Nanobody mutations against a bacterial lipocalin-family protein

How can a nanobody hold on to a patch of exposed aromatic rings with polar and charged groups at its edges? Covering the rings frees them from water, but any polar group buried along the way needs a new partner. That is the problem posed by this site on a bacterial protein with a lipocalin/cytosolic fatty-acid binding domain. All structures and binding outcomes here are computed, and none comes from an assay.

Target: MKHIVSLFSILTLASCSTAYLALETVQEFDINKYMGKWYEISRLPNTFEEGLEENTASYRIDDDGTIVVINEGRLINDKTKIKQAKGKAWAPDPKEPGKLKVSFFWPFSGDYWVLKVDTDYTYALVGGPTGEYLWILSRERDIDPVILEELKTYAGKLGFPVKNMISGLAN

Starting nanobody: EVQLVESGGGLVQAGGSLRLSCAASGSVIRSNIMGWYRQAPGKQRVVVASIAYSGNTYYSNSVKGRFTISRDNAKNTVYLQMNSLKPEDTAVYYCWLFQQYDPIYWGQGTQVTVSS

This is the structural model for those sequences.
């Protein structure tokens, strides 16, 4: 019995769940001001953006009140080729306006949590609850370096592995 | 380009079982969704089951509890275990793969026939 318990204890420790981050999202969030085009300044690595650069996300509210999501990226190996993905987004809980879902293929969705946005809606920090996904977005192709450092520092304090972030800025 | 190779269809009596397989090759990324649609004679193609790369699943109501979808991510292969088969399950079953930034890829279809 103790040997079985020890084995289960070791497996339990080795198989401990990924730590979920204790994240707060923006409580005052005007979805209409958030619409339009955003440039990806920086991100954590993810598999669906591999091989793409100069990534953008465009959002608009559709006639039925859902958000249309258009993501674009340029192939690193063929600068003439732009790839596009179309999805939908929504906020399932009106008490949590900064916690959205995004879906590119029904019924599957991912978390889109707005962690920071400035009062003029010119930059944003977006991520997910497990620390796997993080984006720094701007209305322009650049961002004030002081703001960029502040956003990375904030995300690091939340538990995101910010040392792994990839710059979207051109060399 | 992604190619899908399906196998496992055939003729079976009601109450029986079949297992479908679909192997994906080519430019497969590690955040895809795979699944099965079916098309019965004279009917529209309808969803059967889907599975995300993470293992999260979806089943249509007509197959929930009888069919099990699973995947082997190392082989980029999806499986559909079909138990307690009924004549109403007779259809061409199509494997498909979705990954962001690509159109949906479809297999050639495999016939499943369930006799009374």
């Amino acid at each position: 019995m103790k040997h079985i318990v020890s084995l289960f204890s070791i497996l339990t420790l080795a198989s401990c769940s990924t730590a979920y981050l204790a994240l707060e999202t923006v409580q005052e969030f005007d979805i209409n001001k958030y619409m339009g085009k955003w440039y990806e300044i920086s991100r954590l690595p993810n598999t669906f953006e591999e091989g793409l650069e100069e990534n953008t996300a465009s959002y608009r509210i559709d006639d039925d009140g859902t958000i249309v999501v258009i993501n674009e990226g340029r192939l690193i190996n063929d600068k003439t080729k732009i790839k596009q993905a179309k999805g939908k987004a929504w906020a399932p809980d009106p008490k949590e306006p900064g916690k959205l879902k995004v879906s590119f293929f029904w019924p599957f969705s991912g978390d889109y949590w707005v962690l920071k946005v400035d009062t003029d809606y010119t930059y944003a920090l977006v991520g997910g609850p497990t620390g796997e996904y993080l984006w720094i977005l701007s209305r322009e192709r650049d961002i004030d370096p002081v703001i960029l450092e502040e956003l990375k520092t904030y995300a690091g304090k939340l538990g995101f592995p910010v040392k792994n972030m990839i710059s979207g800025l051109a060399n | 380009e992604v190619q899908l190779v399906e196998s496992g269809g055939g003729l079976v009596q009601a109450g029986g079982s079949l297992r479908l397989s679909c192997a994906a090759s080519g430019s497969v990324i590690r955040s895809n969704i795979m699944g099965w649609y079916r098309q019965a004679p004279g009917k529209q193609r309808v969803v059967v089951a889907s599975i995300a790369y993470s293992g999260n699943t979806y089943y249509s109501n007509s197959v929930k509890g009888r069919f099990t979808i699973s995947r082997d991510n190392a082989k980029n292969t999806v499986y559909l275990q079909m138990n307690s088969l009924k004549p109403e399950d007779t259809a061409v079953y199509y494997c498909w793969l979705f990954q962001q930034y690509d159109p949906i890829y479809w297999g050639q279809g495999t016939q499943v026939t369930v006799s009374s």

Numbering is sequential along each chain, rather than by an antibody scheme. Mutations are always in the nanobody, and each design is compared with its parent, the best design so far.

1. Is there any binding benefit from S50R/A52S/N56F? Prediction: none, it is a large liability. In the parent's CDR2, S50 and A52 sit against target F108, while N56 only grazes it. The mutant has no reliable pose, so its contacts are unknown. A long, charged arginine may fit poorly where a small residue meets the ring, but any of the three mutations could be responsible.

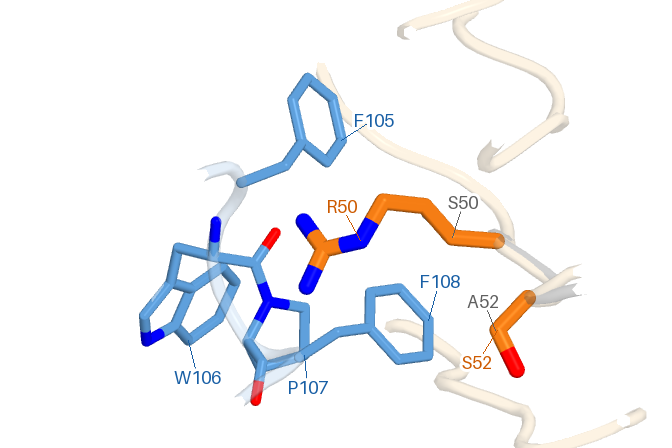
S50R and A52S laid onto the parent's pose near target W106, P107 and F108, with old side chains gray, new ones orange and target residues blue. Here and below, any dashes link polar atoms that lie close in one sampled model; the text counts only contacts that most of the models share.

2. Does R30Q/I33D/Y58A favour binding or disfavour it? Prediction: it disfavours it. The parent's R30 forms a salt bridge with target E50, I33 lies against target F105 and F108, and Y58 covers target W106 and P107. The mutant cannot be placed with confidence. Losing a charge pair, putting a carboxylate beside phenyl rings and removing an aromatic cover are all plausible costs.

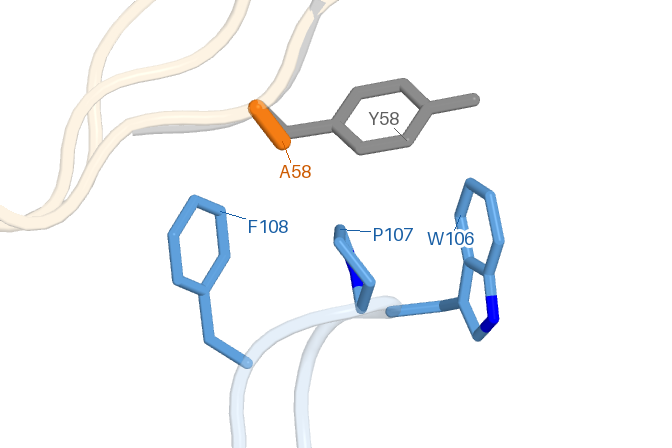
Y58A laid onto the parent's pose beside target W106, P107 and F108.

3. What is the effect of N56L/Y101T on binding, in brief? Prediction: strongly negative. N56 has little contact to lose, whereas Y101 in CDR3 reaches target F48, L52, N71, K83, Q84 and A85. No dependable pose emerges. Threonine is too short to span that surface, making it the likelier culprit, although it is not tested alone.

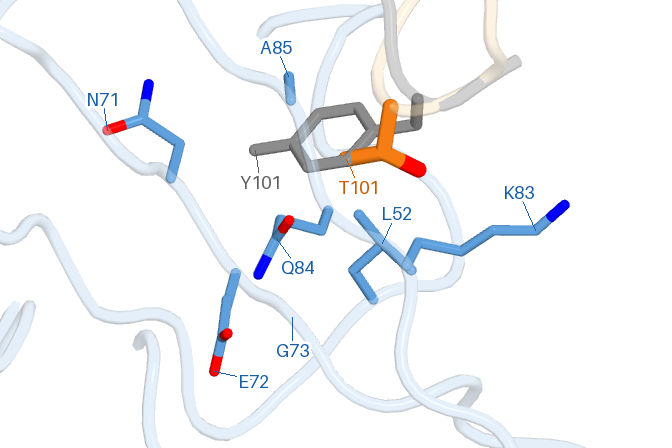
Y101T among target L52, N71, K83, Q84 and A85.

4. Does W96F undermine what the parent already does well? Prediction: no, it builds on it by a wide margin. Both the old and new CDR3 rings rest against target F105, so the contacts alone do not explain the gain. Phenylalanine is smaller and lacks the indole NH, which may allow a closer, wholly nonpolar fit. This design becomes the parent.

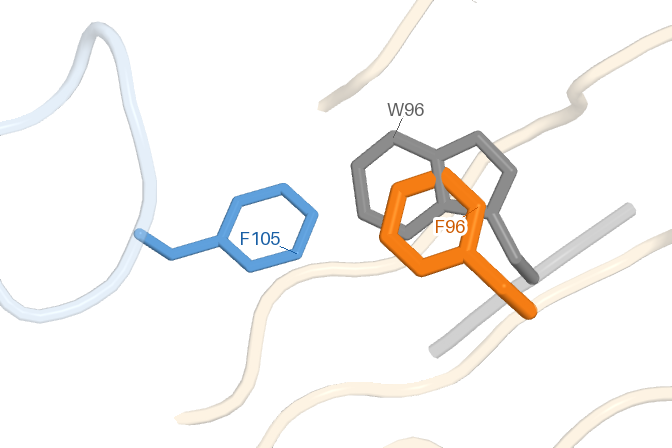
W96F beside target F105.

5. Does Y58H/Q100I bring any binding benefit? Prediction: yes, a clear one. H58 keeps the tyrosine's contacts with target W106 and P107, and I100 keeps the glutamine's with target F48, A85 and F104. Isoleucine plausibly suits these nonpolar neighbours better than an amide, but the smaller ring at 58 could also contribute. Both mutations are carried forward.

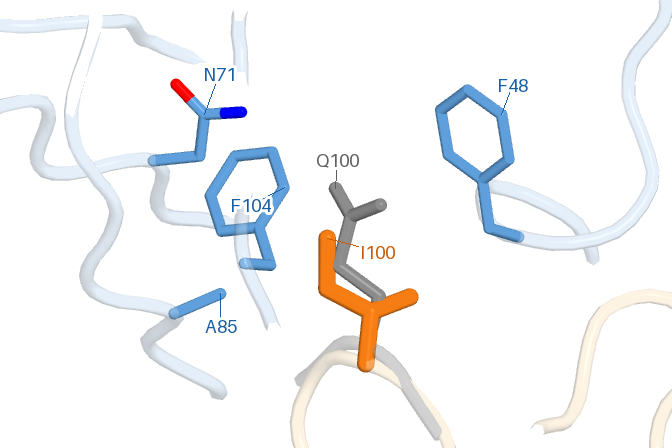
Q100I with target F48, N71, A85 and F104.

6. Is binding favoured or disfavoured by R30D/S31N? Prediction: neither, it seems. In this parent, R30 in CDR1 only brushes target T47, and D30 does the same, so the charge reversal has little to disrupt. N31 gives up the serine's hydrogen bond to target T47 for one to target Y133 and a contact with target F48. The exchange looks even, and the parent stays.

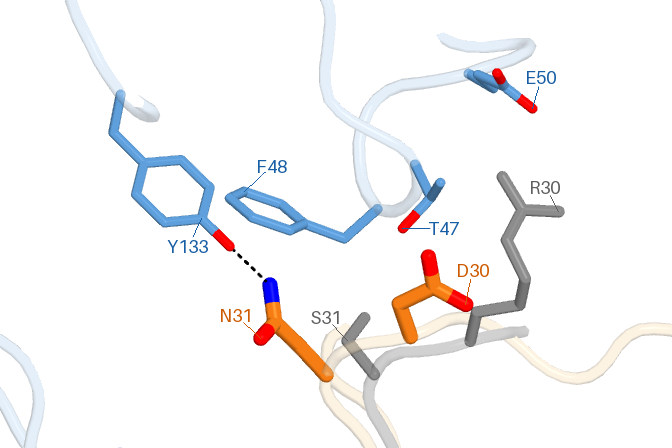
R30D and S31N near target T47, F48, E50 and Y133.

7. In short, how does I29H/S50F/F98L affect binding? Prediction: very negatively. H29 loses the isoleucine's contact with target F48, and L98 keeps target F105 but lets go of target F104. The hydrogen bond from S31 to target T47 also disappears. F50 touches target P107 as well as F108, yet that added reach does not rescue the design, and its bulk may itself be a burden.

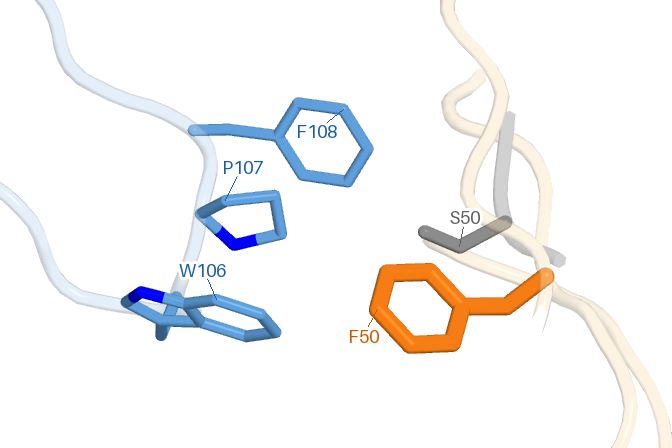
S50F beside target W106, P107 and F108.

8. Does I29Y/S54N/I104M undercut the parent's strengths? Prediction: no, it keeps pace. Y29 loses the contact with target F48, and position 54 in CDR2 makes no lasting contact with either side chain. In CDR3, flexible M104 settles against target F105, which I104 hardly reaches in this parent. A gain there may offset a loss at 29. The parent is retained.

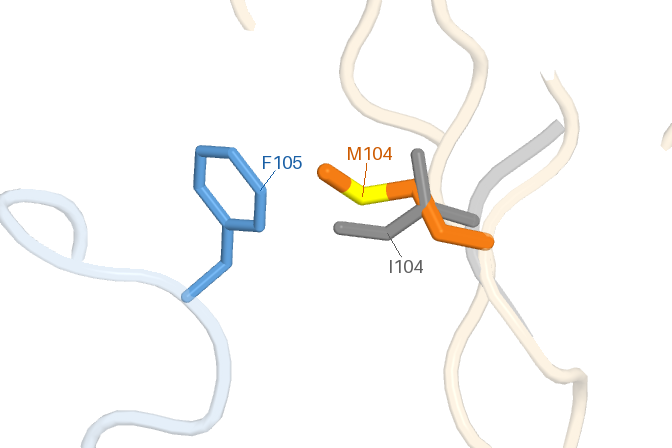
I104M beside target F105.

9. Any binding benefit from A52G/F96Y? Prediction: none, the pair is a serious liability. Without the alanine's methyl group, G52 scarcely meets target F108. Y96 still lies against target F105 but brings a hydroxyl to a nonpolar contact. Either could be costly, and a new contact between the nanobody's I29 and target T47 does not make up for them.

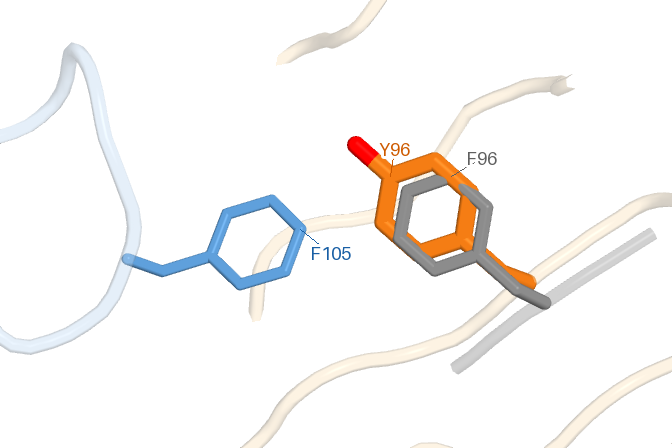
F96Y next to target F105.

10. Does F98L/I100E work for binding or against it? Prediction: strongly against it. The parent's F98 bridges target F104 and F105, and I100 sits among target F48, A85 and F104. The mutant's pose is too uncertain to read. Burying a carboxylate there could be expensive, and F98L also appears in the much weaker prediction for design 7, so both are suspects.

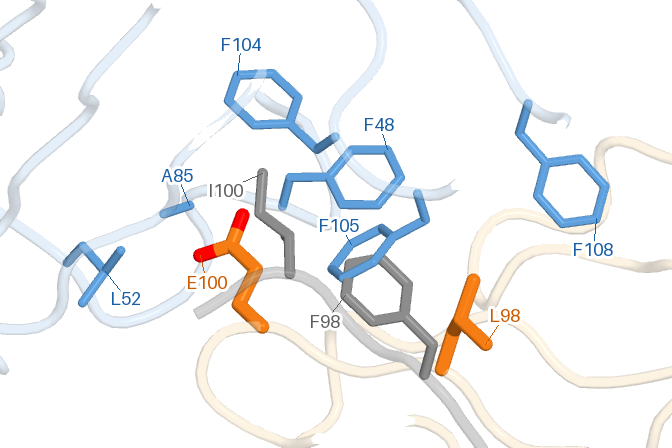
F98L and I100E with target F48, A85, F104 and F105.

11. What is the effect of R30D/S54N/I104M? Prediction: positive. The pose shifts, and D30 hydrogen-bonds to target T47, which R30 only grazes, while S31 loses its own bond to that threonine. M104 gains firmer contact with target F105, N54 comes just within reach of target T12, and I29 picks up target T47. Each mutation has already appeared in a neutral design, so the benefit may depend on the combination. All three enter the new parent.

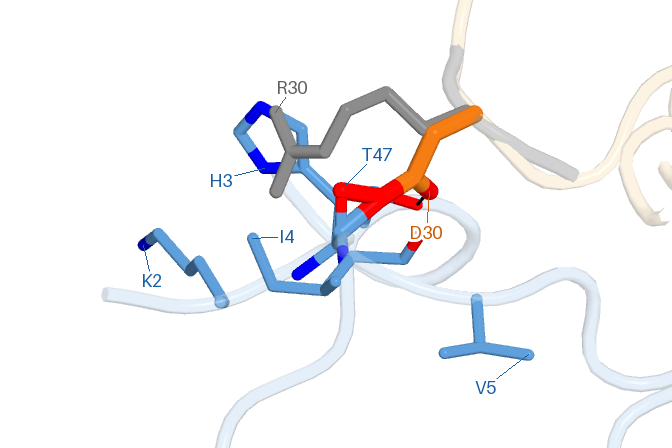
R30D, with the old and new nanobodies overlaid, near target T47 and target residues K2 to V5.

12. Does F96Y on its own undermine the parent? Prediction: yes, it does. The ring still meets target F105, but the pose moves. Since the only addition is a hydroxyl, its bulk or its need for a polar partner probably carries the cost. Phenylalanine is now preferred over both tryptophan and tyrosine, each of which is larger and bears a polar group.

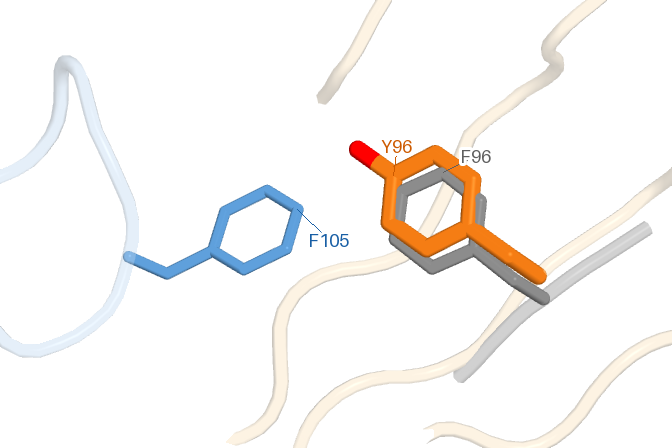
F96Y and the ring of target F105.

13. Is there a binding benefit from I100K? Prediction: no benefit, no harm. In a shifted pose, K100 keeps the contacts with target F48, A85 and F104 and adds a hydrogen bond to target N71. Its hydrocarbon stem may stand in for isoleucine while its charged tip finds a partner, so this position can tolerate a charge. The parent keeps I100.

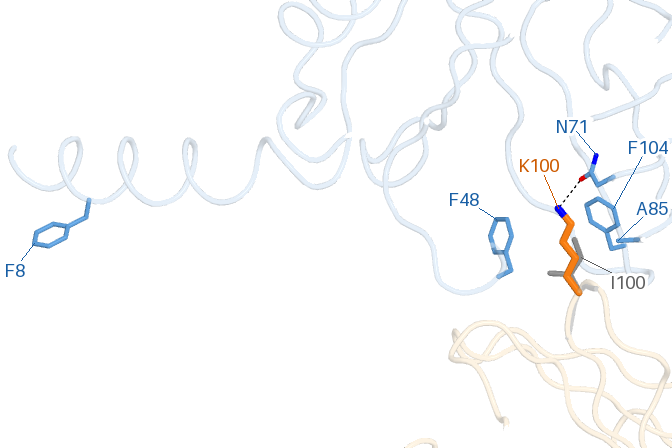
I100K among target F48, N71, A85 and F104.

14. Does I33Y favour binding or disfavour it? Prediction: apparently neither. Like the isoleucine, Y33 in CDR1 lies against target F105 and F108, although the pose adjusts. The site seems to accept either a branched or an aromatic side chain here, with no reward for the extra size. I33 stays.

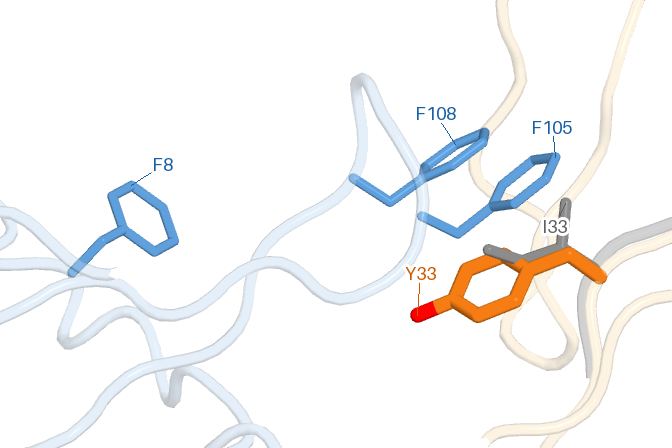
I33Y with target F8, F105 and F108.

15. In brief, what does D30N/A52K/Y101R do to binding? Prediction: its effect is strongly negative. In the parent, D30 bonds to target T47, A52 meets target F108, and Y101 fills a broad site that now includes target E72. No trustworthy pose is found for the mutant. Lysine may crowd target F108, and arginine would replace a ring with a positive charge near target K83, but these effects cannot be separated.

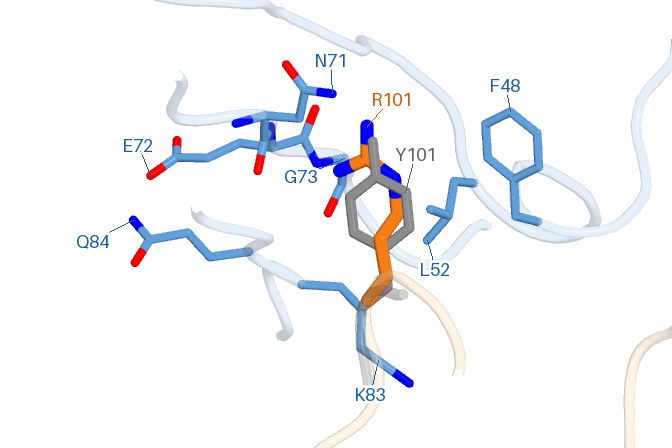
Y101R laid onto the parent's pose among target F48, L52, N71, E72 and K83.

16. Does A52V/Y53K undermine what the parent does well? Prediction: yes, it sets it back. V52 still touches target F108, and neither tyrosine nor lysine at 53 holds a steady target contact. S31 regains its hydrogen bond to target T47, while I29 loses touch with that residue. These contacts leave the loss unexplained, though a branched valine may fit less comfortably than alanine. The parent stands.

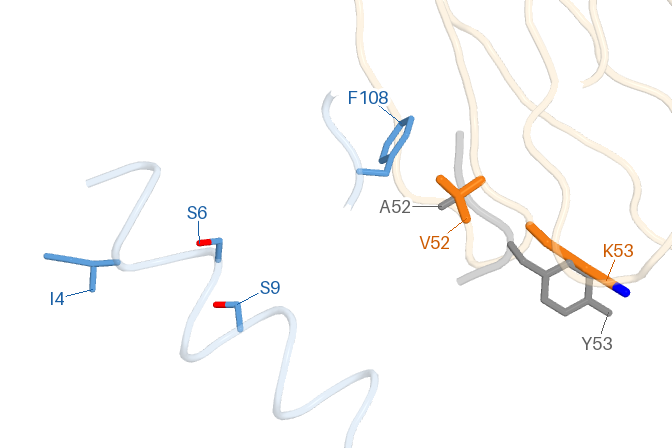
A52V and Y53K near target I4, S6, S9 and F108.

The best design overall is design 11, which carries R30D/S54N/Y58H/W96F/Q100I/I104M. It is predicted to bind far better than the starting nanobody, with a confidently modelled interface.

Final nanobody: EVQLVESGGGLVQAGGSLRLSCAASGSVIDSNIMGWYRQAPGKQRVVVASIAYNGNTHYSNSVKGRFTISRDNAKNTVYLQMNSLKPEDTAVYYCFLFQIYDPMYWGQGTQVTVSS

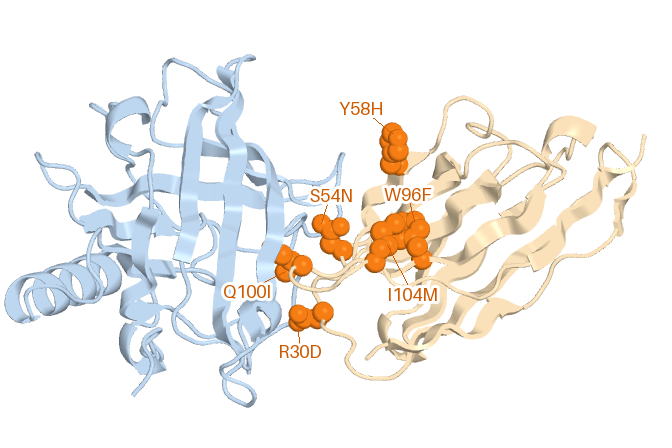
The whole final complex, with the target pale blue, the nanobody pale orange and side chains that differ from the start shown as orange spheres.

What does this target want from a binder? The predictions favour a close, largely nonpolar cover for its loop from F104 to F108. Nanobody F96, F98, M104 and I33 surround target F105, with F98 also reaching target F104. The clearest preference is for phenylalanine at 96, while 33 accepts isoleucine or tyrosine. Small S50 and A52 sit against target F108, joined by N56, and a ring at 58 covers target W106 and P107.

On the other side of the site, the predictions favour keeping nanobody Y101, which has the broadest set of contacts, and giving position 100 a hydrocarbon stretch, from isoleucine or lysine, against target F48, A85 and F104. Nanobody I29 covers target T47 and F48. At the polar edges, nanobody D30 hydrogen-bonds to target T47 and D102 pairs with target K83, although that salt bridge is never tested by mutation.

The predictions argue directly against tyrosine or tryptophan at 96. They also discourage bulk at 50, replacing A52, F98 or Y101, and acidic residues at 33 or 100, but those cautions are less certain because each comes from designs with several mutations.